# Mutating a nanobody against a Tenacibaculum pentapeptide repeat-containing protein

Target: MNDYYDNETFKKVAFTNDQISRSDFDFCIFENCDFSDMHIVNSEFLECEFIDCNLSNTRLKESSFKEVHFYSSKLLGIKFYEIDPFLLKINFTDCQVDYSSFYQLKMQNFQFVNCSVKEVDFTEANLQFSYFDDCDLLGSIFEASDLRNVNFKTARNFSIDLESNRVEKAIFSKDNVANLLEKYKIKIVS

Starting nanobody, numbered sequentially: QVQLQESGGGLVQAGGSLRLSCAASGRTPWLIAMGWYRQAPGKERELVATIYANGITEYADSVRGRFTIARDNAKNTVYLQMNSLNPEDTAVYYCNADVFSASRGEDIDYWGQGTQVTVSS

Here is the predicted structure of the unmutated complex.
């Protein structure tokens, strides 16, 4: 019995928890909305865009994100593992997702473009065919993650243990491939 | 939906080069991959080259080292540069786009109408 919204644009709307929860949004655009510290419970976002939004410390309990794109948005400290995994597909452009967790998430084909991805937990995540284009991965954790066919060519500051992750066909550049040797504490000169 | 328009086919002498283009128009939401397939007379359609949304490329063994697939993200266009062509490359070349659709809960393949490439000896 969710409320239903179709093809609407919400600009600078101050939602309450009840207004944004248990609601289905199809083809909706959220512009300059502040969801920080809110709870979005059992909502469905299908082909929605979030532009210049703040979702920091937002709880997304049992909400679903089906073909959702975040642009120029803050998503600090999000527990993505709380979301409904059914048909999950999210892309991020010009976003900050620092301190978030994608623990055990099935996130194949996720695109992160020009994002800050610092101190993020990707433990046991399935990232196959994802892209970290011009992203800062400082402090992010990849443990028992599926990184096959992930493009890291333009990613920075990552530390990935090749023996604890699946990395077949992952792409690194000549400039950043040395990051994979960090744990051995060797001196690399150019 | 997605519309695919191919161009660049034609007749070329063995050893020559051609560049195919495939422009995607319409709503191009959640692209997984674009690529090229070919079908010679009396044979089944076969994969030639694929470029994934994240930029990874894959090639059929028969064209590796001779063909190069590339994508212009700004124009949503994929190119196939075909060098050192031989008569065995003669076929109709089809553009393909593999797109995820959450509303249908599945991946959807879109195809172009095909462009003829003929390599004479």

All structures and outcomes here are computed, and none has been checked by experiment.

## S to A at position 101

Q: The nanobody's S101, in CDR3, only grazes the target's E67. What if it becomes A?

A: This mutant is expected to be a weaker binder than the starting design, which remains the incumbent. A101 gains a backbone hydrogen bond to E67, so the contacts don't explain the loss.

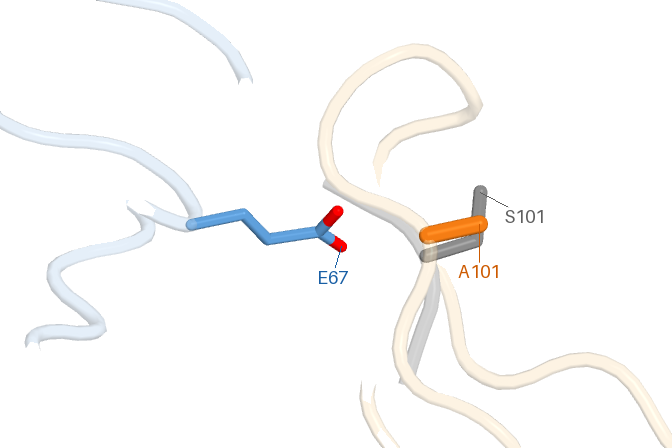
S to A at position 101 beside target E67, with the old side chain gray, the new one orange and the target's residues blue. Throughout, dashed lines are the polar contacts of just the one model drawn; only those that persist from model to model count as bonds in the text.

## W to S at position 30, Y to G at position 52

Q: W30 in CDR1 lies against the target's E67, V68, K89, I90 and N91, and Y52 in CDR2 against its F129. What happens with S and G in their places?

A: A far weaker binder is expected, with no reliable placement on the target. Removing both aromatic side chains probably costs too much packing.

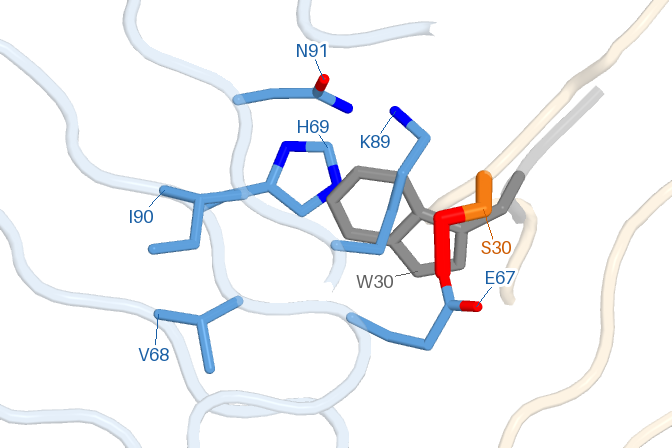
W to S at position 30, with target E67, K89 and N91.

## W to F at position 30, S to R at position 103

Q: W30 covers the target's E67 and K89 patch, while S103 in CDR3 brushes target L46. How do F and R compare?

A: The mutant is expected to bind more strongly and becomes the incumbent. F30 keeps most of the patch, trading V68 for H69. R103 rests against L46 and E47 and forms salt bridges with the target's D26 and E47. Pairing with that acidic spot plausibly helps, though the mutations arrive together.

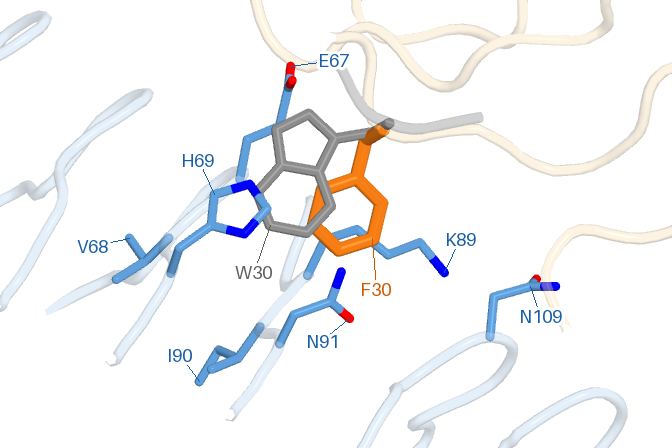
W to F at position 30, with target E67, H69 and K89.

## N to Q at position 54, A to I at position 102

Q: N54 in CDR2 hydrogen-bonds to the target backbone at F129, S130 and N149. A102 in CDR3 sits against target E67 and L87, its backbone bonded to E67. Is there room for Q and I?

A: Expect a much weaker binder, whose position on the target is uncertain. A longer amide may overshoot its partners, or branched I may crowd the site.

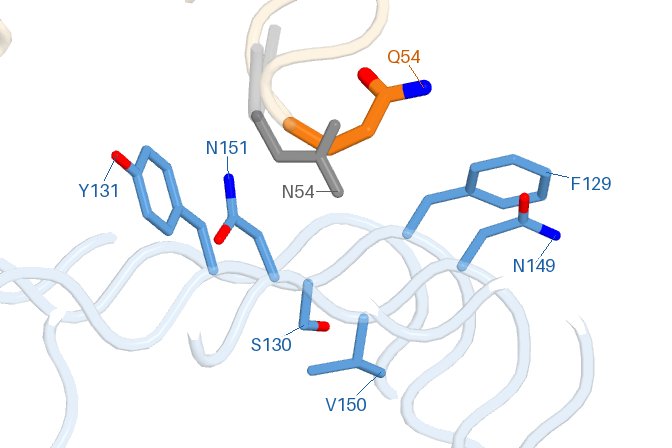
N to Q at position 54, with target F129, S130 and N149.

## R to L at position 103

Q: R103 pairs with the target's D26 and E47 and leans on L46. What does L do here?

A: It is expected to make a weaker binder. L103 only skims target F27, L46 and E47, and although the nanobody's R27 gains a hydrogen bond to E47's backbone, the salt bridges from position 103 are gone. This single mutation suggests that the site values arginine's charge and reach.

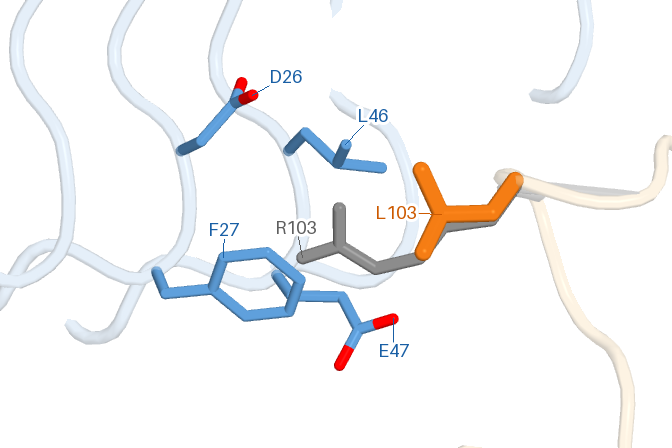
R to L at position 103, with target D26, L46 and E47.

## I to G at position 32, A to V at position 102

Q: I32 in CDR1 lightly touches target N109, and A102 nestles against target E67 and L87. How do G and V fare?

A: Predicted binding is far weaker, and no convincing complex emerges. V may be too bulky, or G may loosen CDR1.

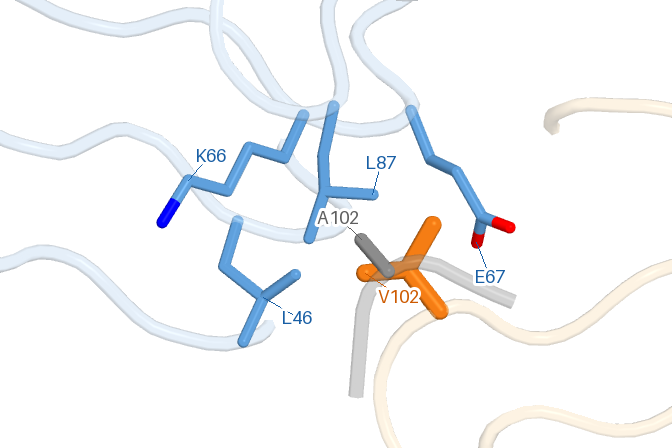
A to V at position 102, with target K66, E67 and L87.

## D to L at position 98

Q: D98 in CDR3 has no lasting contact with the target. What follows from changing it to L?

A: A stronger binder is expected, so L98 joins the incumbent. It makes no lasting contact either, and the nanobody's R27 loses a salt bridge with target E47. The contacts don't account for the gain, though shedding a negative charge might suit an acidic target.

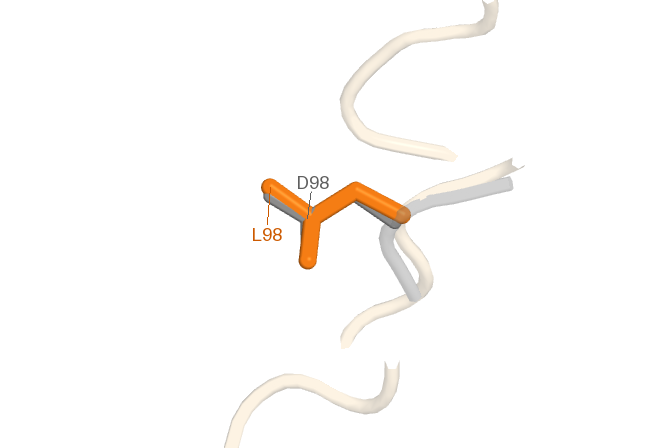
D to L at position 98, with no target residue near enough to draw.

## R to S at position 103, G to D at position 105

Q: R103 bridges to the target's D26 and E47, and nearby G105 grazes target L87. What about S and D?

A: This pair is expected to give a much weaker binder, without a dependable binding orientation. Losing a positive charge while adding a negative one probably suits this acidic region poorly.

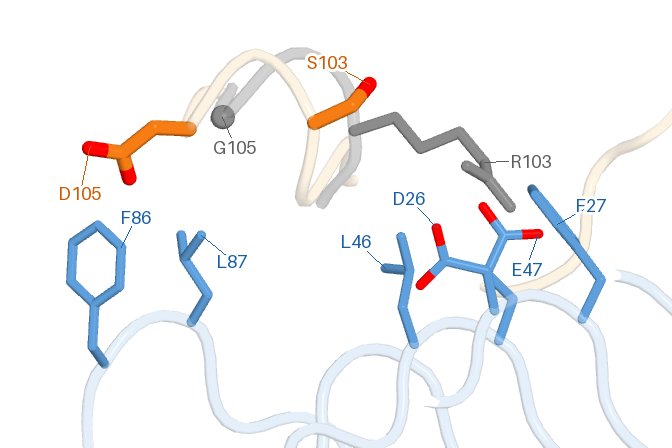
R to S at position 103 and G to D at position 105, with target D26, E47 and L87.

## F to L at position 100, R to W at position 103

Q: F100 in CDR3 presses against target E67, L87 and K89, while R103 engages target D26 and E47. Can L and W stand in?

A: The prediction is a far weaker binder that cannot be placed with confidence. W cannot form salt bridges, and L may fill the ring's space less well.

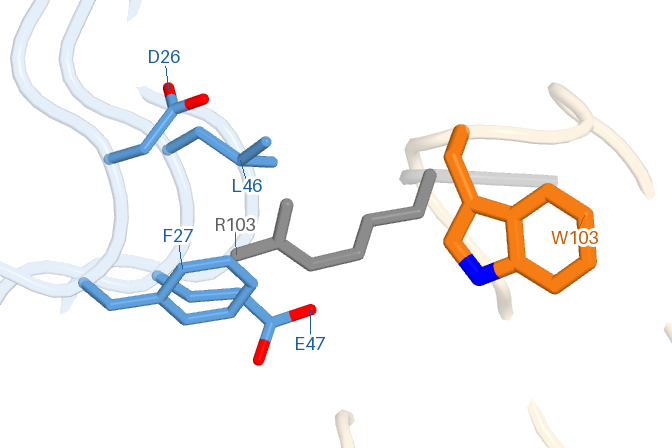
R to W at position 103, with target D26, L46 and E47.

## P to I at position 29, T to I at position 57

Q: P29 in CDR1 brushes target N91, and T57 in CDR2 makes no consistent contact. What if both become I?

A: Expected binding drops sharply, and the modelled complex is unreliable. Such sparse contacts can't explain this; altered loop shape is one possibility.

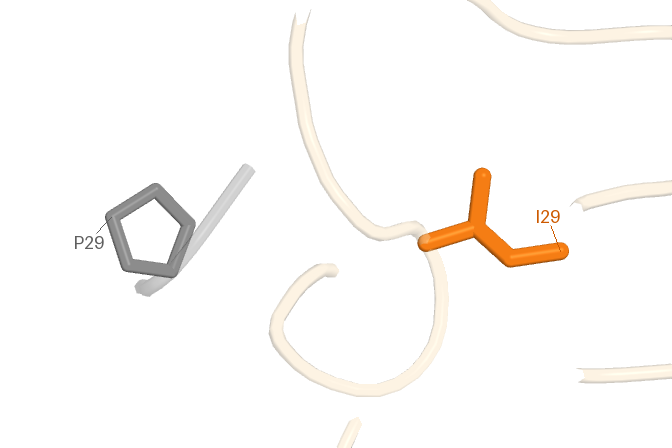
P to I at position 29, laid onto the earlier design's pose, with no target residue near enough to draw.

## E to G at position 106, I to V at position 108

Q: Neither E106 nor I108 in CDR3 stays in contact with the target. How does a mutant with G and V compare?

A: It is expected to be a stronger binder, and both mutations carry forward. G106 just reaches target L87, while V108 stays clear. Less negative charge or a more pliable loop might help, but neither mutation is tested alone.

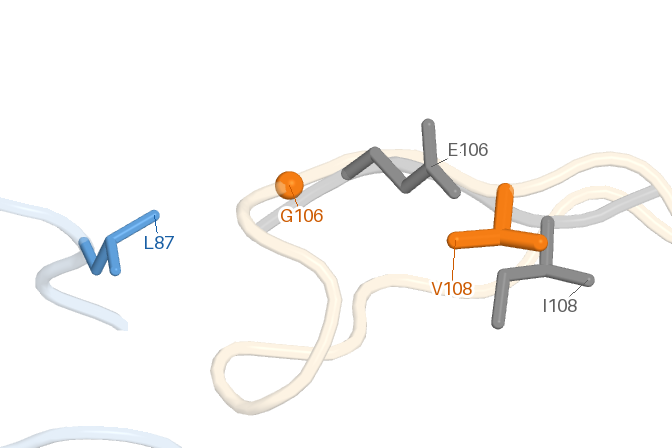
E to G at position 106 and I to V at position 108, with target L87.

## F to L at position 100, A to P at position 102

Q: F100 lies against target E67, L87 and K89. A102 meets target K66, E67 and L87, with a backbone hydrogen bond to E67. What do L and P bring?

A: They yield a far weaker predicted binder with no trustworthy placement. Proline lacks a backbone NH and restricts the loop, which could disrupt that bond, but L100 may share the blame.

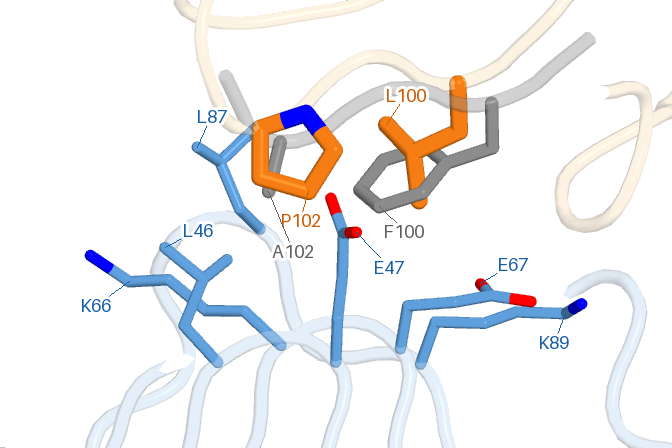
F to L at position 100 and A to P at position 102, with target E67, L87 and K89.

## F to S at position 30, G to S at position 106

Q: F30 spans target E67, V68, K89, I90 and N91, and G106 skims target L87. What if both become S?

A: A weaker binder is expected. S30 hydrogen-bonds to E67 and still meets K89, but loses the rest of the patch, while S106 slips away from L87. A small polar group probably cannot replace the ring's coverage, though either mutation could contribute.

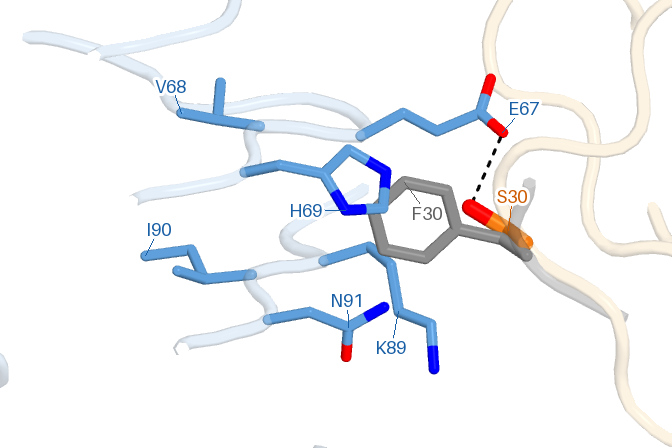
F to S at position 30, with target E67, V68, K89 and I90.

## Y to I at position 52, R to K at position 103

Q: Y52 rests on target F129, and R103 pairs with target D26 and E47. How do I and K perform?

A: The mutant is expected to bind more weakly than the incumbent. I52 still meets F129, and K103 keeps the salt bridges but no longer lies snugly against E47. Tyrosine's ring, arginine's flat tip or both may fit better.

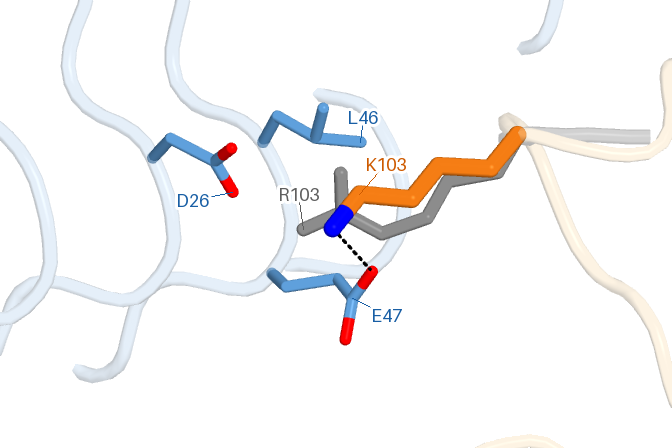
R to K at position 103, with target D26, L46 and E47.

## P to R at position 29, G to A at position 105

Q: P29 lightly touches target E67 and N91, as G105 does target L87. What comes of R and A?

A: Expected binding is about the same, so the incumbent stays. R29 forms a salt bridge with target E49, and A105 still grazes L87. An exposed ion pair may gain little over contact with water, or the mutations may offset each other.

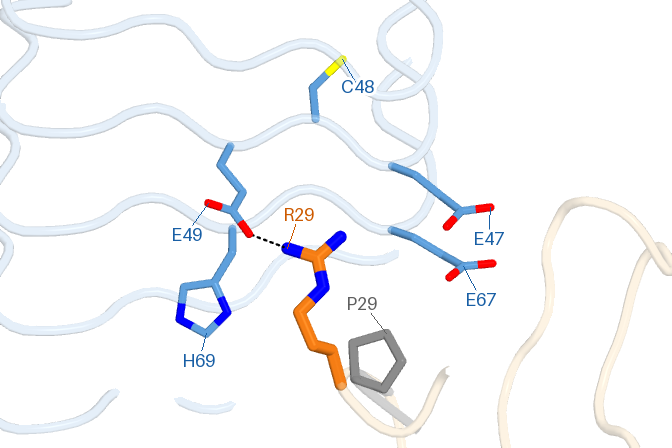
P to R at position 29, with target E49 and E67.

## N to S at position 54, F to W at position 100

Q: N54 bonds to the target backbone at F129, S130 and N149, and F100 meets target E67, L87 and K89. What happens with S and W?

A: The result is expected to be a much weaker binder. S54 retains contact with target Y131 and a backbone hydrogen bond to N151, but loses the bonds to F129, S130 and N149. W100 keeps the same partners as F. That points toward position 54, without clearing the larger ring.

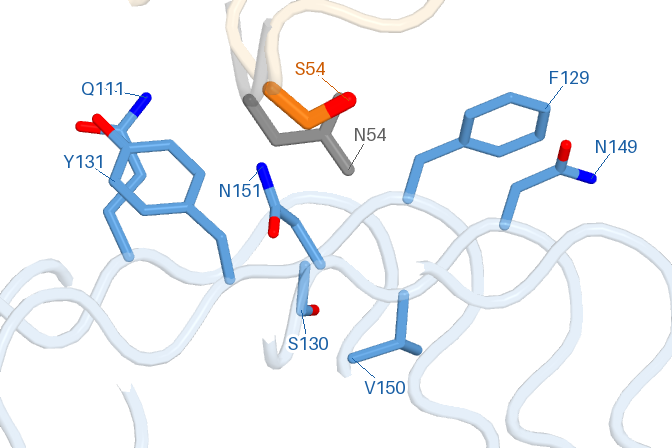
N to S at position 54, with target F129, S130, N149 and N151.

## What the predictions favor

The best design carries F30, L98, R103, G106 and V108. It is expected to be a far stronger binder than the start, and its interface is modelled with confidence.

Final sequence: QVQLQESGGGLVQAGGSLRLSCAASGRTPFLIAMGWYRQAPGKERELVATIYANGITEYADSVRGRFTIARDNAKNTVYLQMNSLNPEDTAVYYCNALVFSARRGGDVDYWGQGTQVTVSS

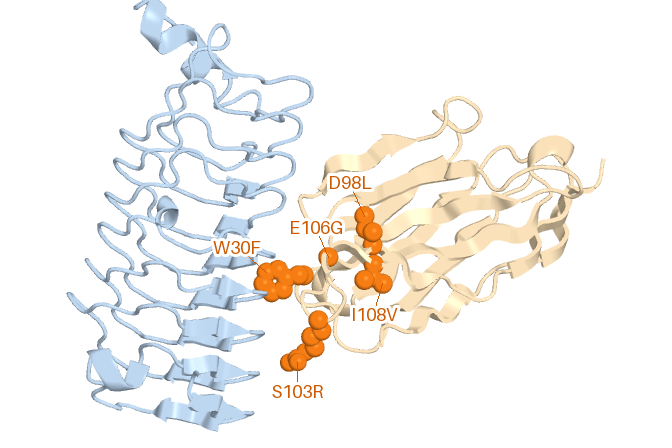
The final complex, with the target pale blue, the nanobody pale orange and side chains that differ from the start as orange spheres.

The predictions favor aromatic rings at nanobody positions 30 and 100, around the target's E67 and K89, with small A102 and its backbone bond beside them. R103 suits the acidic D26 and E47, and the nanobody's R27 also pairs with E47 in the final model. In CDR2, N54 matches the target backbone at F129, S130 and N149, flanked by Y52 on target F129 and I56 on target N149 and I171.

They also lean toward uncharged residues at 98 and 106. Avoid replacing R103 or S101 and, more tentatively because these mutations come in pairs, resizing N54, enlarging A102, removing the aromatic rings or adding an acid at 105.